# Antibody Fv variants against the helical face of a KH domain

The surface that the binder covers is formed almost entirely by helices. It is largely greasy, with isoleucine, leucine, alanine, phenylalanine and methionine side chains, but amides and a few charged groups break it up. It belongs to a KH domain-containing protein from Pentapetalae; KH domains are best known for binding nucleic acids. The binder is an antibody Fv. All structures and binding effects described here were computed, and none was measured.

Target: MPLSRLPPPSAVEMVIPGHAVGKVMGKGGSNIDNIRKISGAAVDIIDSKSSRGDQIAIISGTQEQKRAAENLIQAFIMAT

Starting design: VH: QVQLQQSRAELARPGASVKMSCKASGYDFIFYGIQWVKQRPGQALEWIGYIHILFPIKKNNQKFKDKATLTADKSSSTAYMQLSSLTSDDSAVYYCARGIPPFDYWGQGTTLTVSS VL: DIVLTQSPAILSVTPGDSVSLSCRASQSVSDELHWYQQRSHESPRLLITYASSLKSGIPSRFSGNGSGTDFTLNINSVETEDFGMYFCQQTGTRPPTFGGGTKLEIK

Modelled complex:
């Protein structure tokens, strides 16, 4: 099995603080699903193994799609 | 190119309300929120709050929760801030800015003067 | 709220001098410290993000360093267009807060 956890070379990684994970995901994943639809970016959320519950968003797509997804995720972080 | 065009200077009396605007151009408004910042001479800049039209998302600095009301209009790509129950302490330059964080683009500022 | 203390309040220099501006946070903000320039009658302009990353289009004479609570903005060989106010901003803890600024003025 190859080690496929490495992001594509063009992917953006960002940390989602544990206190914001619930807001970024939304009830039943509603917010993250909308972020995917609106931005057009592929967004994978993985566990950072942090004791604080931090998550990592791996974002891929065009430069504009990645930028849009990052800003939408950060908007939810800012709102917490 | 990204621009934030703010409304003209305001003169108001104590107790009144004013509503100022921040019109965005050069990017897709739905992907970025708008920050609001207060600047009084000789004092540190103060973060007032943030609005994102999608979802929507709003967050105010607790200090301004009863002072500033943030709204936005998608069709005109414009964010608004209403300041209520004005006092002389509200006299300042108010900036809108884009970015989360850092604030990468700023409007030119709207000066509010509250005088008796 | 996190307090950012900038020093000195006023820094008087001759063009060509190299200077350092200090920003100290009341508690750790990790690397989430940003620097802005504000010339007279202008809006703020972003210079440095995340303590040390120079924004595209900003002259290389500007640099930043630090982490945690102690941060520095460096200007190598000050030019006449560099005079004005400099603010730090933290975003590591909500609400985001700003320092009181350092005025860089001609001696």
């Amino acid at each position: 099995m190859p080690l496929s956890r490495l992001p594509p070379p063009s992917a953006v990684e960002m940390v989602i603080p544990g206190h914001a994970v619930g807001k970024v995901m939304g009830k039943g994943g509603s917010n993250i699903d909308n972020i995917r639809k609106i931005s057009g970016a592929a967004v994978d959320i993985i566990d950072s193994k942090s004791s604080r519950g931090d998550q990592i968003a791996i974002i891929s797509g065009t430069q504009e799609q990645k930028r849009a997804a990052e800003n939408l995720i950060q908007a939810f972080i800012m709102a917490t | 190119q990204v621009q934030l065009q703010q409304s003209r200077a305001e003169l108001a009396r104590p107790g009144a309300s004013v509503k100022m605007s921040c019109k965005a151009s050069g990017y897709d408004f739905i992907f970025y929120g708008i920050q609001w910042v207060k600047q009084r001479p000789g004092q540190a800049l103060e973060w007032i709050g943030y609005i994102h039209i999608l979802f929507p998302i709003k967050k105010n600095n607790q200090k301004f929760k009863d002072k500033a009301t943030l709204t936005a209009d998608k069709s005109s790509s414009t964010a608004y801030m209403q300041l209520s129950s004005l006092t002389s302490d509200d006299s300042a330059v108010y900036y809108c800015a884009r970015g989360i964080p850092p604030f990468d683009y700023w409007g030119q500022g709207t000066t509010l003067t509250v005088s008796s | 709220d996190i307090v950012l203390t900038q020093s000195p309040a006023i820094l008087s220099v001759t063009p060509g001098d190299s200077v350092s501006l200090s920003c100290r946070a009341s508690q750790s903000v990790s690397d989430e410290l940003h620097w802005y320039q504000q010339r007279s009658h202008e809006s703020p302009r972003l210079l440095i993000t995340y303590a040390s990353s120079l924004k595209s289009g900003i002259p290389s004479r500007f640099s930043g360093n630090g982490s945690g609570t102690d941060f520095t903005l460096n200007i190598n060989s000050v030019e006449t267009e560099d005079f004005g106010m400099y603010f730090c901003q933290q975003t590591g803890t909500r609400p985001p807060t700003f320092g009181g600024g350092t005025k860089l003025e001609i001696k």

Residues are numbered sequentially along each chain. H: and L: mark the binder's heavy and light chains; residues without a prefix are the target's. One part of the site runs from N31 to I38, and the other from E64 to the chain end at T80. In the starting design, heavy-chain loops covered most of both, while L:R94 and L:P96 reached the end of the second.

## H:F55→L + H:I100→A + L:P96→N

H:F55 in CDR-H2 sat against N34 and F76, H:I100 in CDR-H3 against Q74, and L:P96 in CDR-L3 against M78. Predicted binding was reduced with all three mutations in place, so the starting design remained the running best. The model did not settle where the new side chains lay. Trimming isoleucine to alanine and putting a polar asparagine near M78 may both have cost greasy contact, but the variant cannot separate the three.

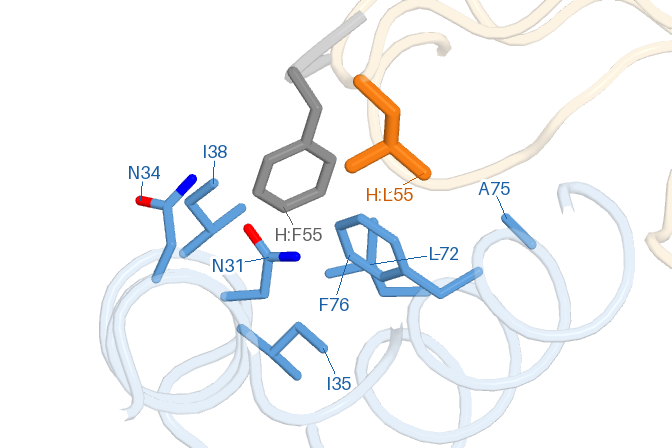
H:F55→L near N34, I38 and F76, with the old side chain gray, the new one orange and the target's residues blue. Each close-up shows one of several predicted models, with close polar atoms joined by dashes; the description keeps to bonds found in a majority of the models.

## H:Y32→F

H:Y32 in CDR-H1 lay against R67 and N71. This mutation removed only its hydroxyl, and the variant scored below the running best. The placement of the phenylalanine was uncertain. Since the ring was kept, the missing polar group is the likely cause, although the model had shown no hydrogen bond from it at this stage.

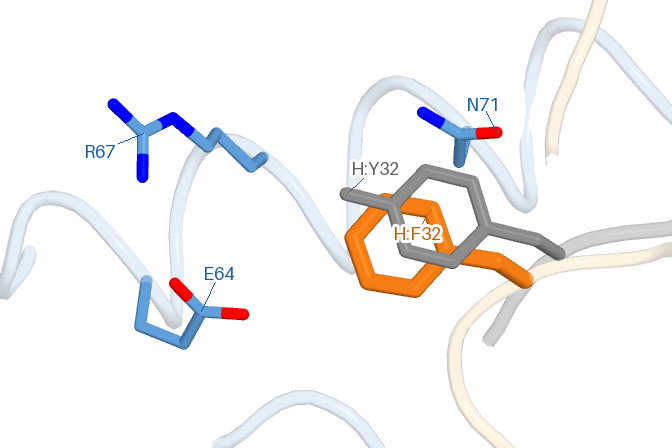
H:Y32→F beside E64, R67 and N71.

## H:F31→K

H:F31, also in CDR-H1, rested on I38 and A68. Lysine in its place was predicted to stabilize the complex by a large margin and was carried forward. H:K31 kept I38 but not A68, which H:Y32 now covered; H:I30 gained I38 and H:F55 gained N31. Contacts from H:H52, H:I57 and L:R94 were lost elsewhere, so the tally alone does not explain the gain. Lysine's long chain can lie along a greasy residue while its charge stays in water, which may suit this edge.

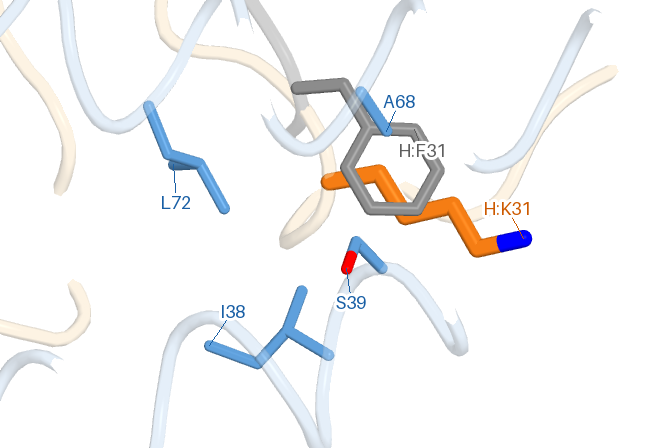
H:F31→K near I38 and A68.

## H:Y32→Q + H:I57→V + L:R94→H

In the new running best, H:Y32 touched R67, A68 and N71, H:I57 in CDR-H2 touched A75 and F76, and L:R94 touched I77 and M78. Together the three mutations were predicted to destabilize the complex strongly, and none was kept. No new side chain had a dependable position. Glutamine lacks tyrosine's aromatic ring, which may have contributed, but the effects cannot be divided among the three.

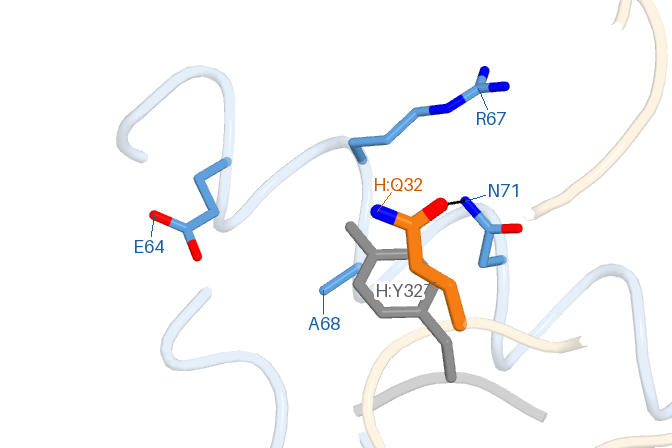
H:Y32→Q beside E64, R67, A68 and N71.

## H:K31→I

H:K31 lay along I38. Replacing it with isoleucine made predicted binding weaker, and lysine stayed. The isoleucine moved to A68, while H:Y32 lost A68, H:H52 lost L72 and H:F55 lost I35. Greasiness alone evidently did not replace lysine here; the loss of its charge is a plausible reason.

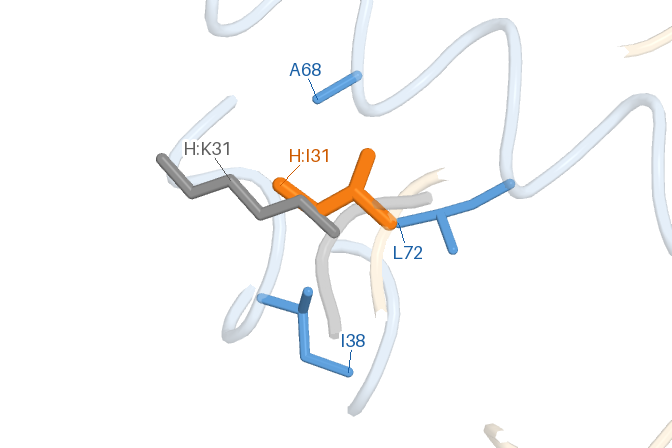
H:K31→I near I38, A68 and L72.

## H:H52→P

H:H52 in CDR-H2 sat on L72. Proline at this position was predicted to hurt binding badly, and the running best stood. H:P52 touched A75 instead, H:K31 picked up A68, and H:I100 let go of A75. So modest an exchange does not account for the size of the drop. Proline restricts the backbone, so a strained loop is one possibility.

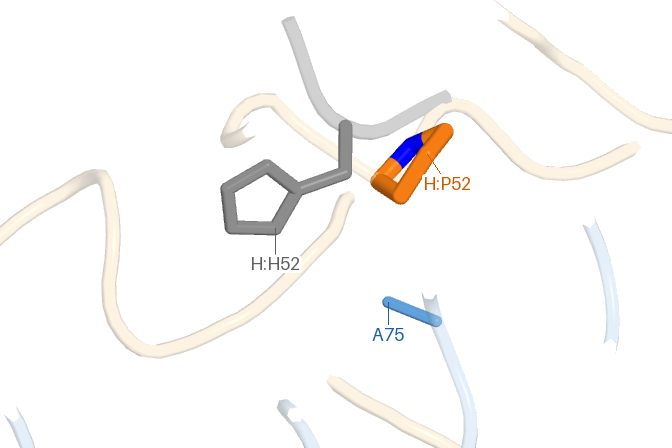
H:H52→P near A75, with the old binder laid onto the new pose.

## H:K31→M

This variant returned to H:K31 and its contact with I38, substituting methionine, which is also long and flexible but uncharged. Predicted binding was much weaker, and the mutation was dropped. The methionine had no reliable placement. As with isoleucine, the result is consistent with a need for lysine's charge.

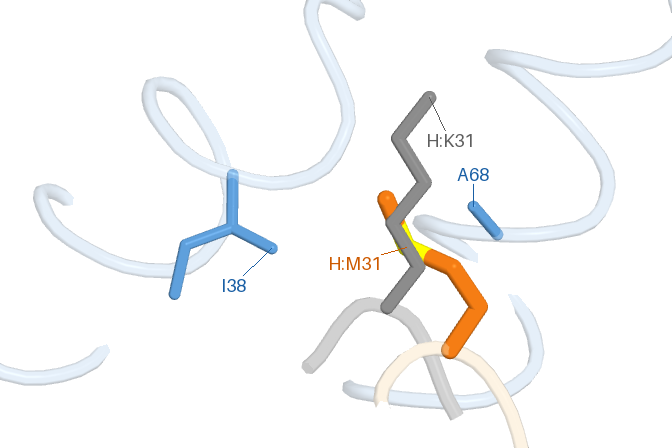
H:K31→M near I38 and A68.

## H:I30→T + H:K59→I + L:R94→Y

H:I30 in CDR-H1 touched I38, H:K59 in CDR-H2 touched A79, and L:R94 touched I77 and M78. The triple variant scored far below the running best, which was left unchanged. The whole pose shifted. H:T30 had no lasting contact, H:I59 moved to A75, and L:Y94 covered Q74, A75 and M78. H:H52 and H:I100 gained I38, and the backbone of H:L54 bonded to N34, but H:K31 lost I38 and H:Y32 lost A68 and N71. That disruption of CDR-H1 may explain the drop; which mutation caused it is unclear.

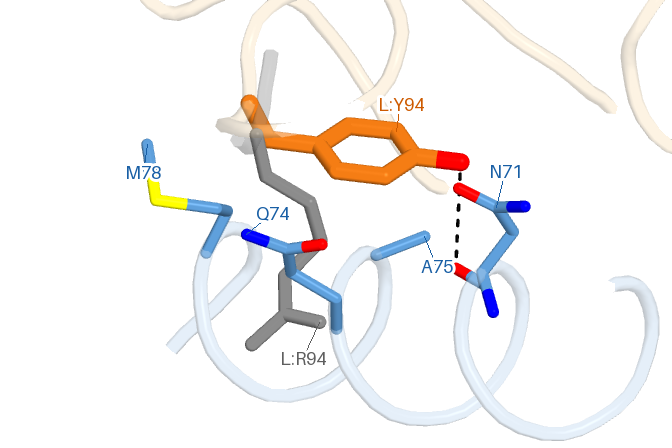
L:R94→Y near Q74, A75 and M78, with the old binder laid onto the new pose.

## H:I30→E

Here H:I30, which touched I38, was changed alone. Glutamate was expected to hurt, and isoleucine was retained. The new side chain still met I38, and H:K31 gained A68, while H:I100 lost A75. Setting a negative charge against a greasy isoleucine is a likely cost, even with the contact preserved.

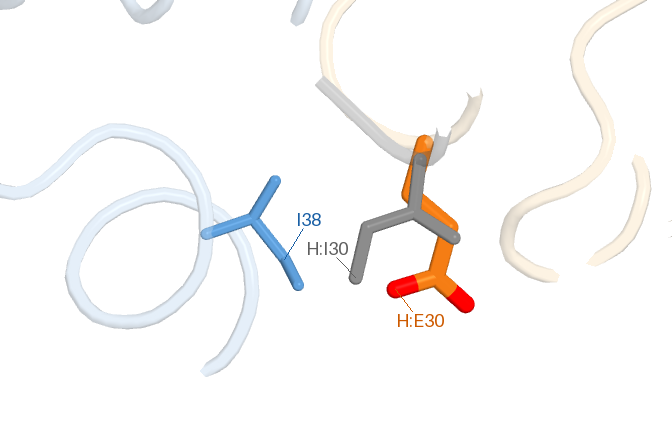
H:I30→E against I38.

## H:P101→R

H:P101 in CDR-H3 had no lasting contact with the target. Predicted binding was greatly improved by arginine, which joined H:K31 in the running best. H:R101 reached Q74, and H:K31 gained A68, though H:I100 gave up N71. A long, polar side chain probably suits the amide of Q74 better than a short proline that fell short of it.

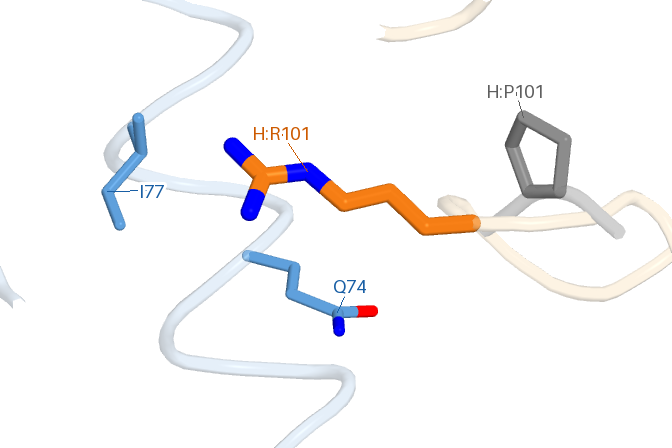
H:P101→R near Q74 and I77.

## H:Y32→L + H:Y50→S + H:F55→G

By now H:Y32 hydrogen-bonded to E64 and touched A68 and N71. H:Y50 in CDR-H2 covered A75 and M78, and H:F55 spanned N31, N34, I35, I38, L72 and F76. The triple variant was predicted to destabilize the complex severely, and it was set aside. H:L32 met R67 and N71 without the bond to E64, H:S50 only grazed M78, and H:G55 touched nothing lastingly. New contacts from H:H52, H:L54 and H:I100 did not make up for this. Lost bulk and polarity are the likely cause, shared in unknown proportions.

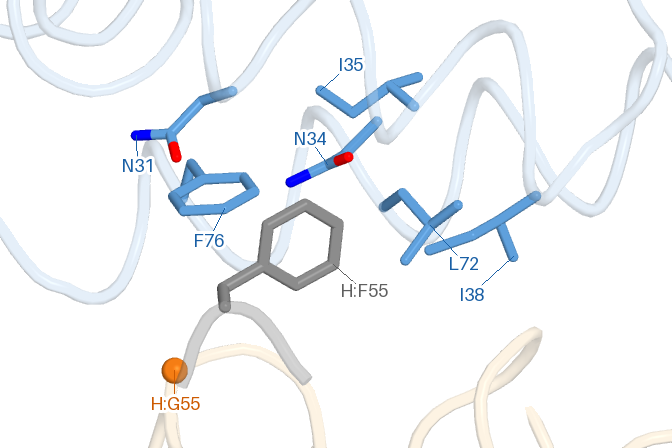
H:F55→G among N31, N34, I35, I38, L72 and F76.

## H:Y50→M

H:Y50 covered A75 and M78. Methionine left predicted binding essentially unchanged, so tyrosine stayed. H:M50 met the same two residues. Around it, H:Y32 gained R67, H:H52 gained A75 and the backbone of H:G33 bonded to N71, while H:F55 lost I35, I38 and L72. A flexible, greasy side chain seems able to fill the same place.

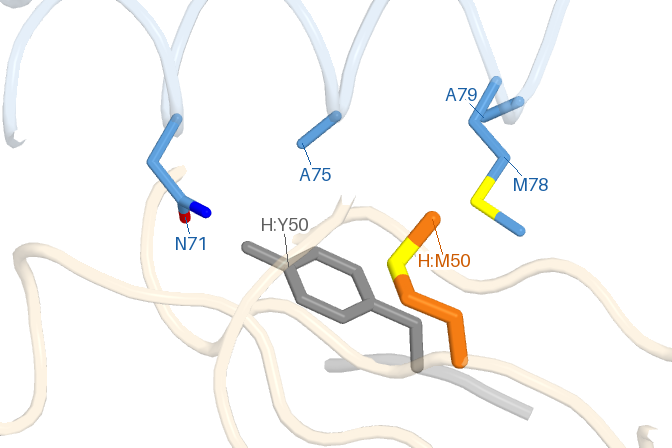
H:Y50→M near A75 and M78.

## H:Y50→P

The same tyrosine, with its contacts to A75 and M78, was replaced by proline. The variant scored far below the running best and was not kept. H:P50 made no lasting contact; H:F55 also lost I35 and H:K59 lost A79, against one gain, H:Y32 on R67. Proline is probably too short to cover what tyrosine or methionine covered.

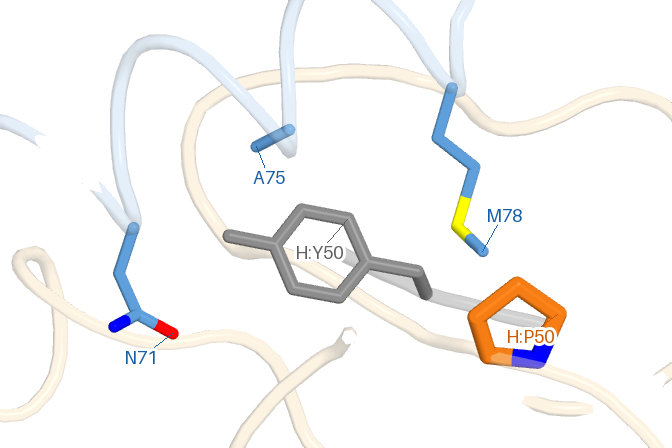
H:Y50→P near N71, A75 and M78.

## H:F55→L

H:F55 spanned N31, N34, I35, I38, L72 and F76. On its own, leucine was predicted to make little difference, and phenylalanine remained. H:L55 held N34, I38, L72 and F76, while neighboring H:P56 gained F76. Leucine is apparently greasy and large enough here, so this mutation need not have been behind the loss in the earlier triple variant, though that had a different background.

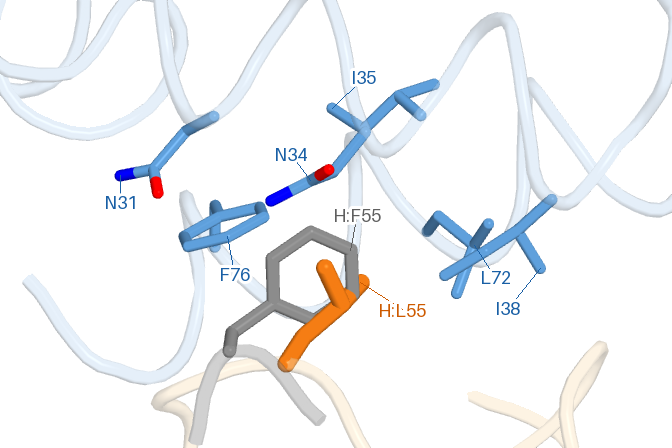
H:F55→L among N31, N34, I35, I38, L72 and F76.

## H:Y50→F

H:Y50, on A75 and M78, next lost only its hydroxyl. Predicted binding was level with the running best, which did not change. H:F50 kept both contacts and added A79; L:P96 gained M78, while H:F55 gave up I35, I38 and L72. Greasy bulk seems to matter more than the hydroxyl at this position.

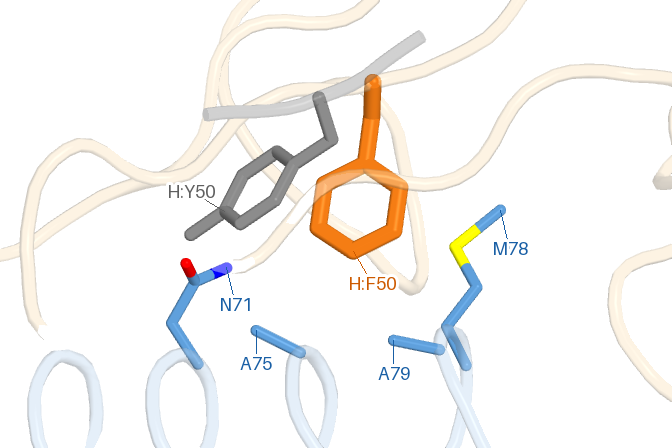
H:Y50→F near A75, M78 and A79.

## H:Y32→H

H:Y32 bonded to E64 and touched A68 and N71. With histidine there, predicted binding was far weaker, and tyrosine was kept. H:H32 had no lasting contact, H:K31 lost A68, and H:I100 exchanged M78 for N71. Histidine is aromatic and polar but smaller, and probably could not cover the same ground.

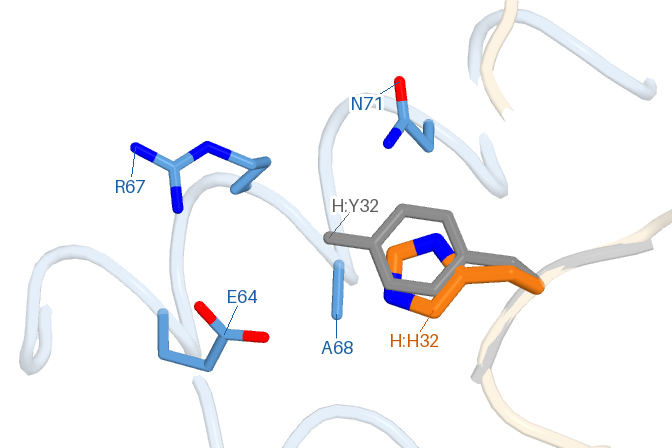
H:Y32→H beside E64, R67, A68 and N71.

## H:G33→S + H:L54→F + H:I57→L

H:G33 made no lasting contact, H:L54 touched I38, and H:I57 touched A75 and F76. The three mutations together scored above the running best, a clear improvement, and all were carried forward. H:S33 just brushed A75, H:F54 covered N34 as well as I38, and H:L57 kept both of its contacts. The side chains of H:Y32 and H:Y50 gained hydrogen bonds to the backbone of A68 and A75, although H:F55 lost I35 and L72. The larger aromatic at 54 may have helped, but no variant isolated it.

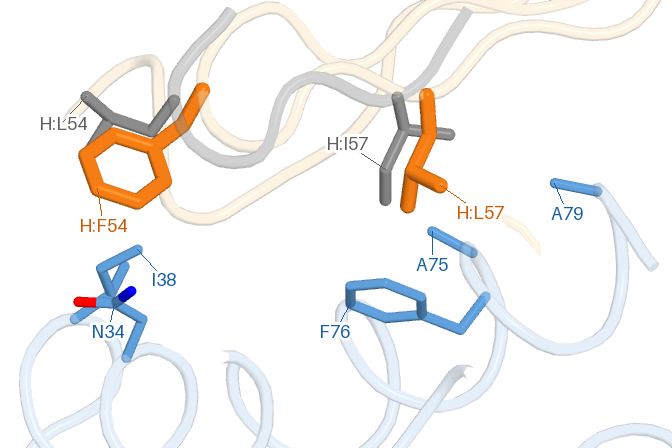
H:L54→F + H:I57→L near N34, I38, A75 and F76.

## The final design

The overall best combined H:F31→K, H:P101→R, H:G33→S, H:L54→F and H:I57→L, and was predicted to bind far better than the starting design.

Final design: VH: QVQLQQSRAELARPGASVKMSCKASGYDFIKYSIQWVKQRPGQALEWIGYIHIFFPLKKNNQKFKDKATLTADKSSSTAYMQLSSLTSDDSAVYYCARGIRPFDYWGQGTTLTVSS VL: DIVLTQSPAILSVTPGDSVSLSCRASQSVSDELHWYQQRSHESPRLLITYASSLKSGIPSRFSGNGSGTDFTLNINSVETEDFGMYFCQQTGTRPPTFGGGTKLEIK

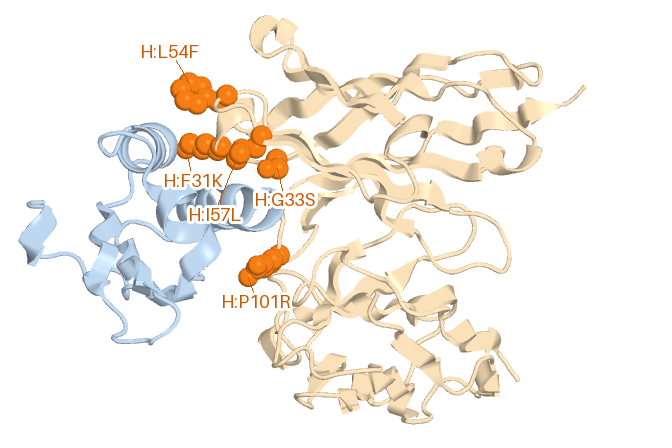
The whole final complex, with the target pale blue, the binder pale orange and side chains that differ from the start as orange spheres.

## What this target wants from a binder

The predictions favor a heavy chain that covers the greasy helices and places polar groups where the surface turns polar. Position 32 was the most demanding: tyrosine, with both ring and hydroxyl, suited E64, R67, A68 and N71, and no replacement matched it. Position 31, beside I38 and A68, favored lysine over phenylalanine, isoleucine and methionine. At 101, arginine reaching Q74 was strongly preferred to proline.

Position 50 needs greasy bulk over A75 and M78; tyrosine, phenylalanine and methionine were nearly equal, while proline was poor. At 55, phenylalanine or leucine served the patch around N34, I38 and F76. Phenylalanine at 54 and leucine at 57 are reasonable choices, but their support comes from a combined variant.

The predictions advise against a negative charge at 30 and proline at 52. Changes to L:R94 appeared only in losing combinations, so keeping arginine there is cautious rather than proven.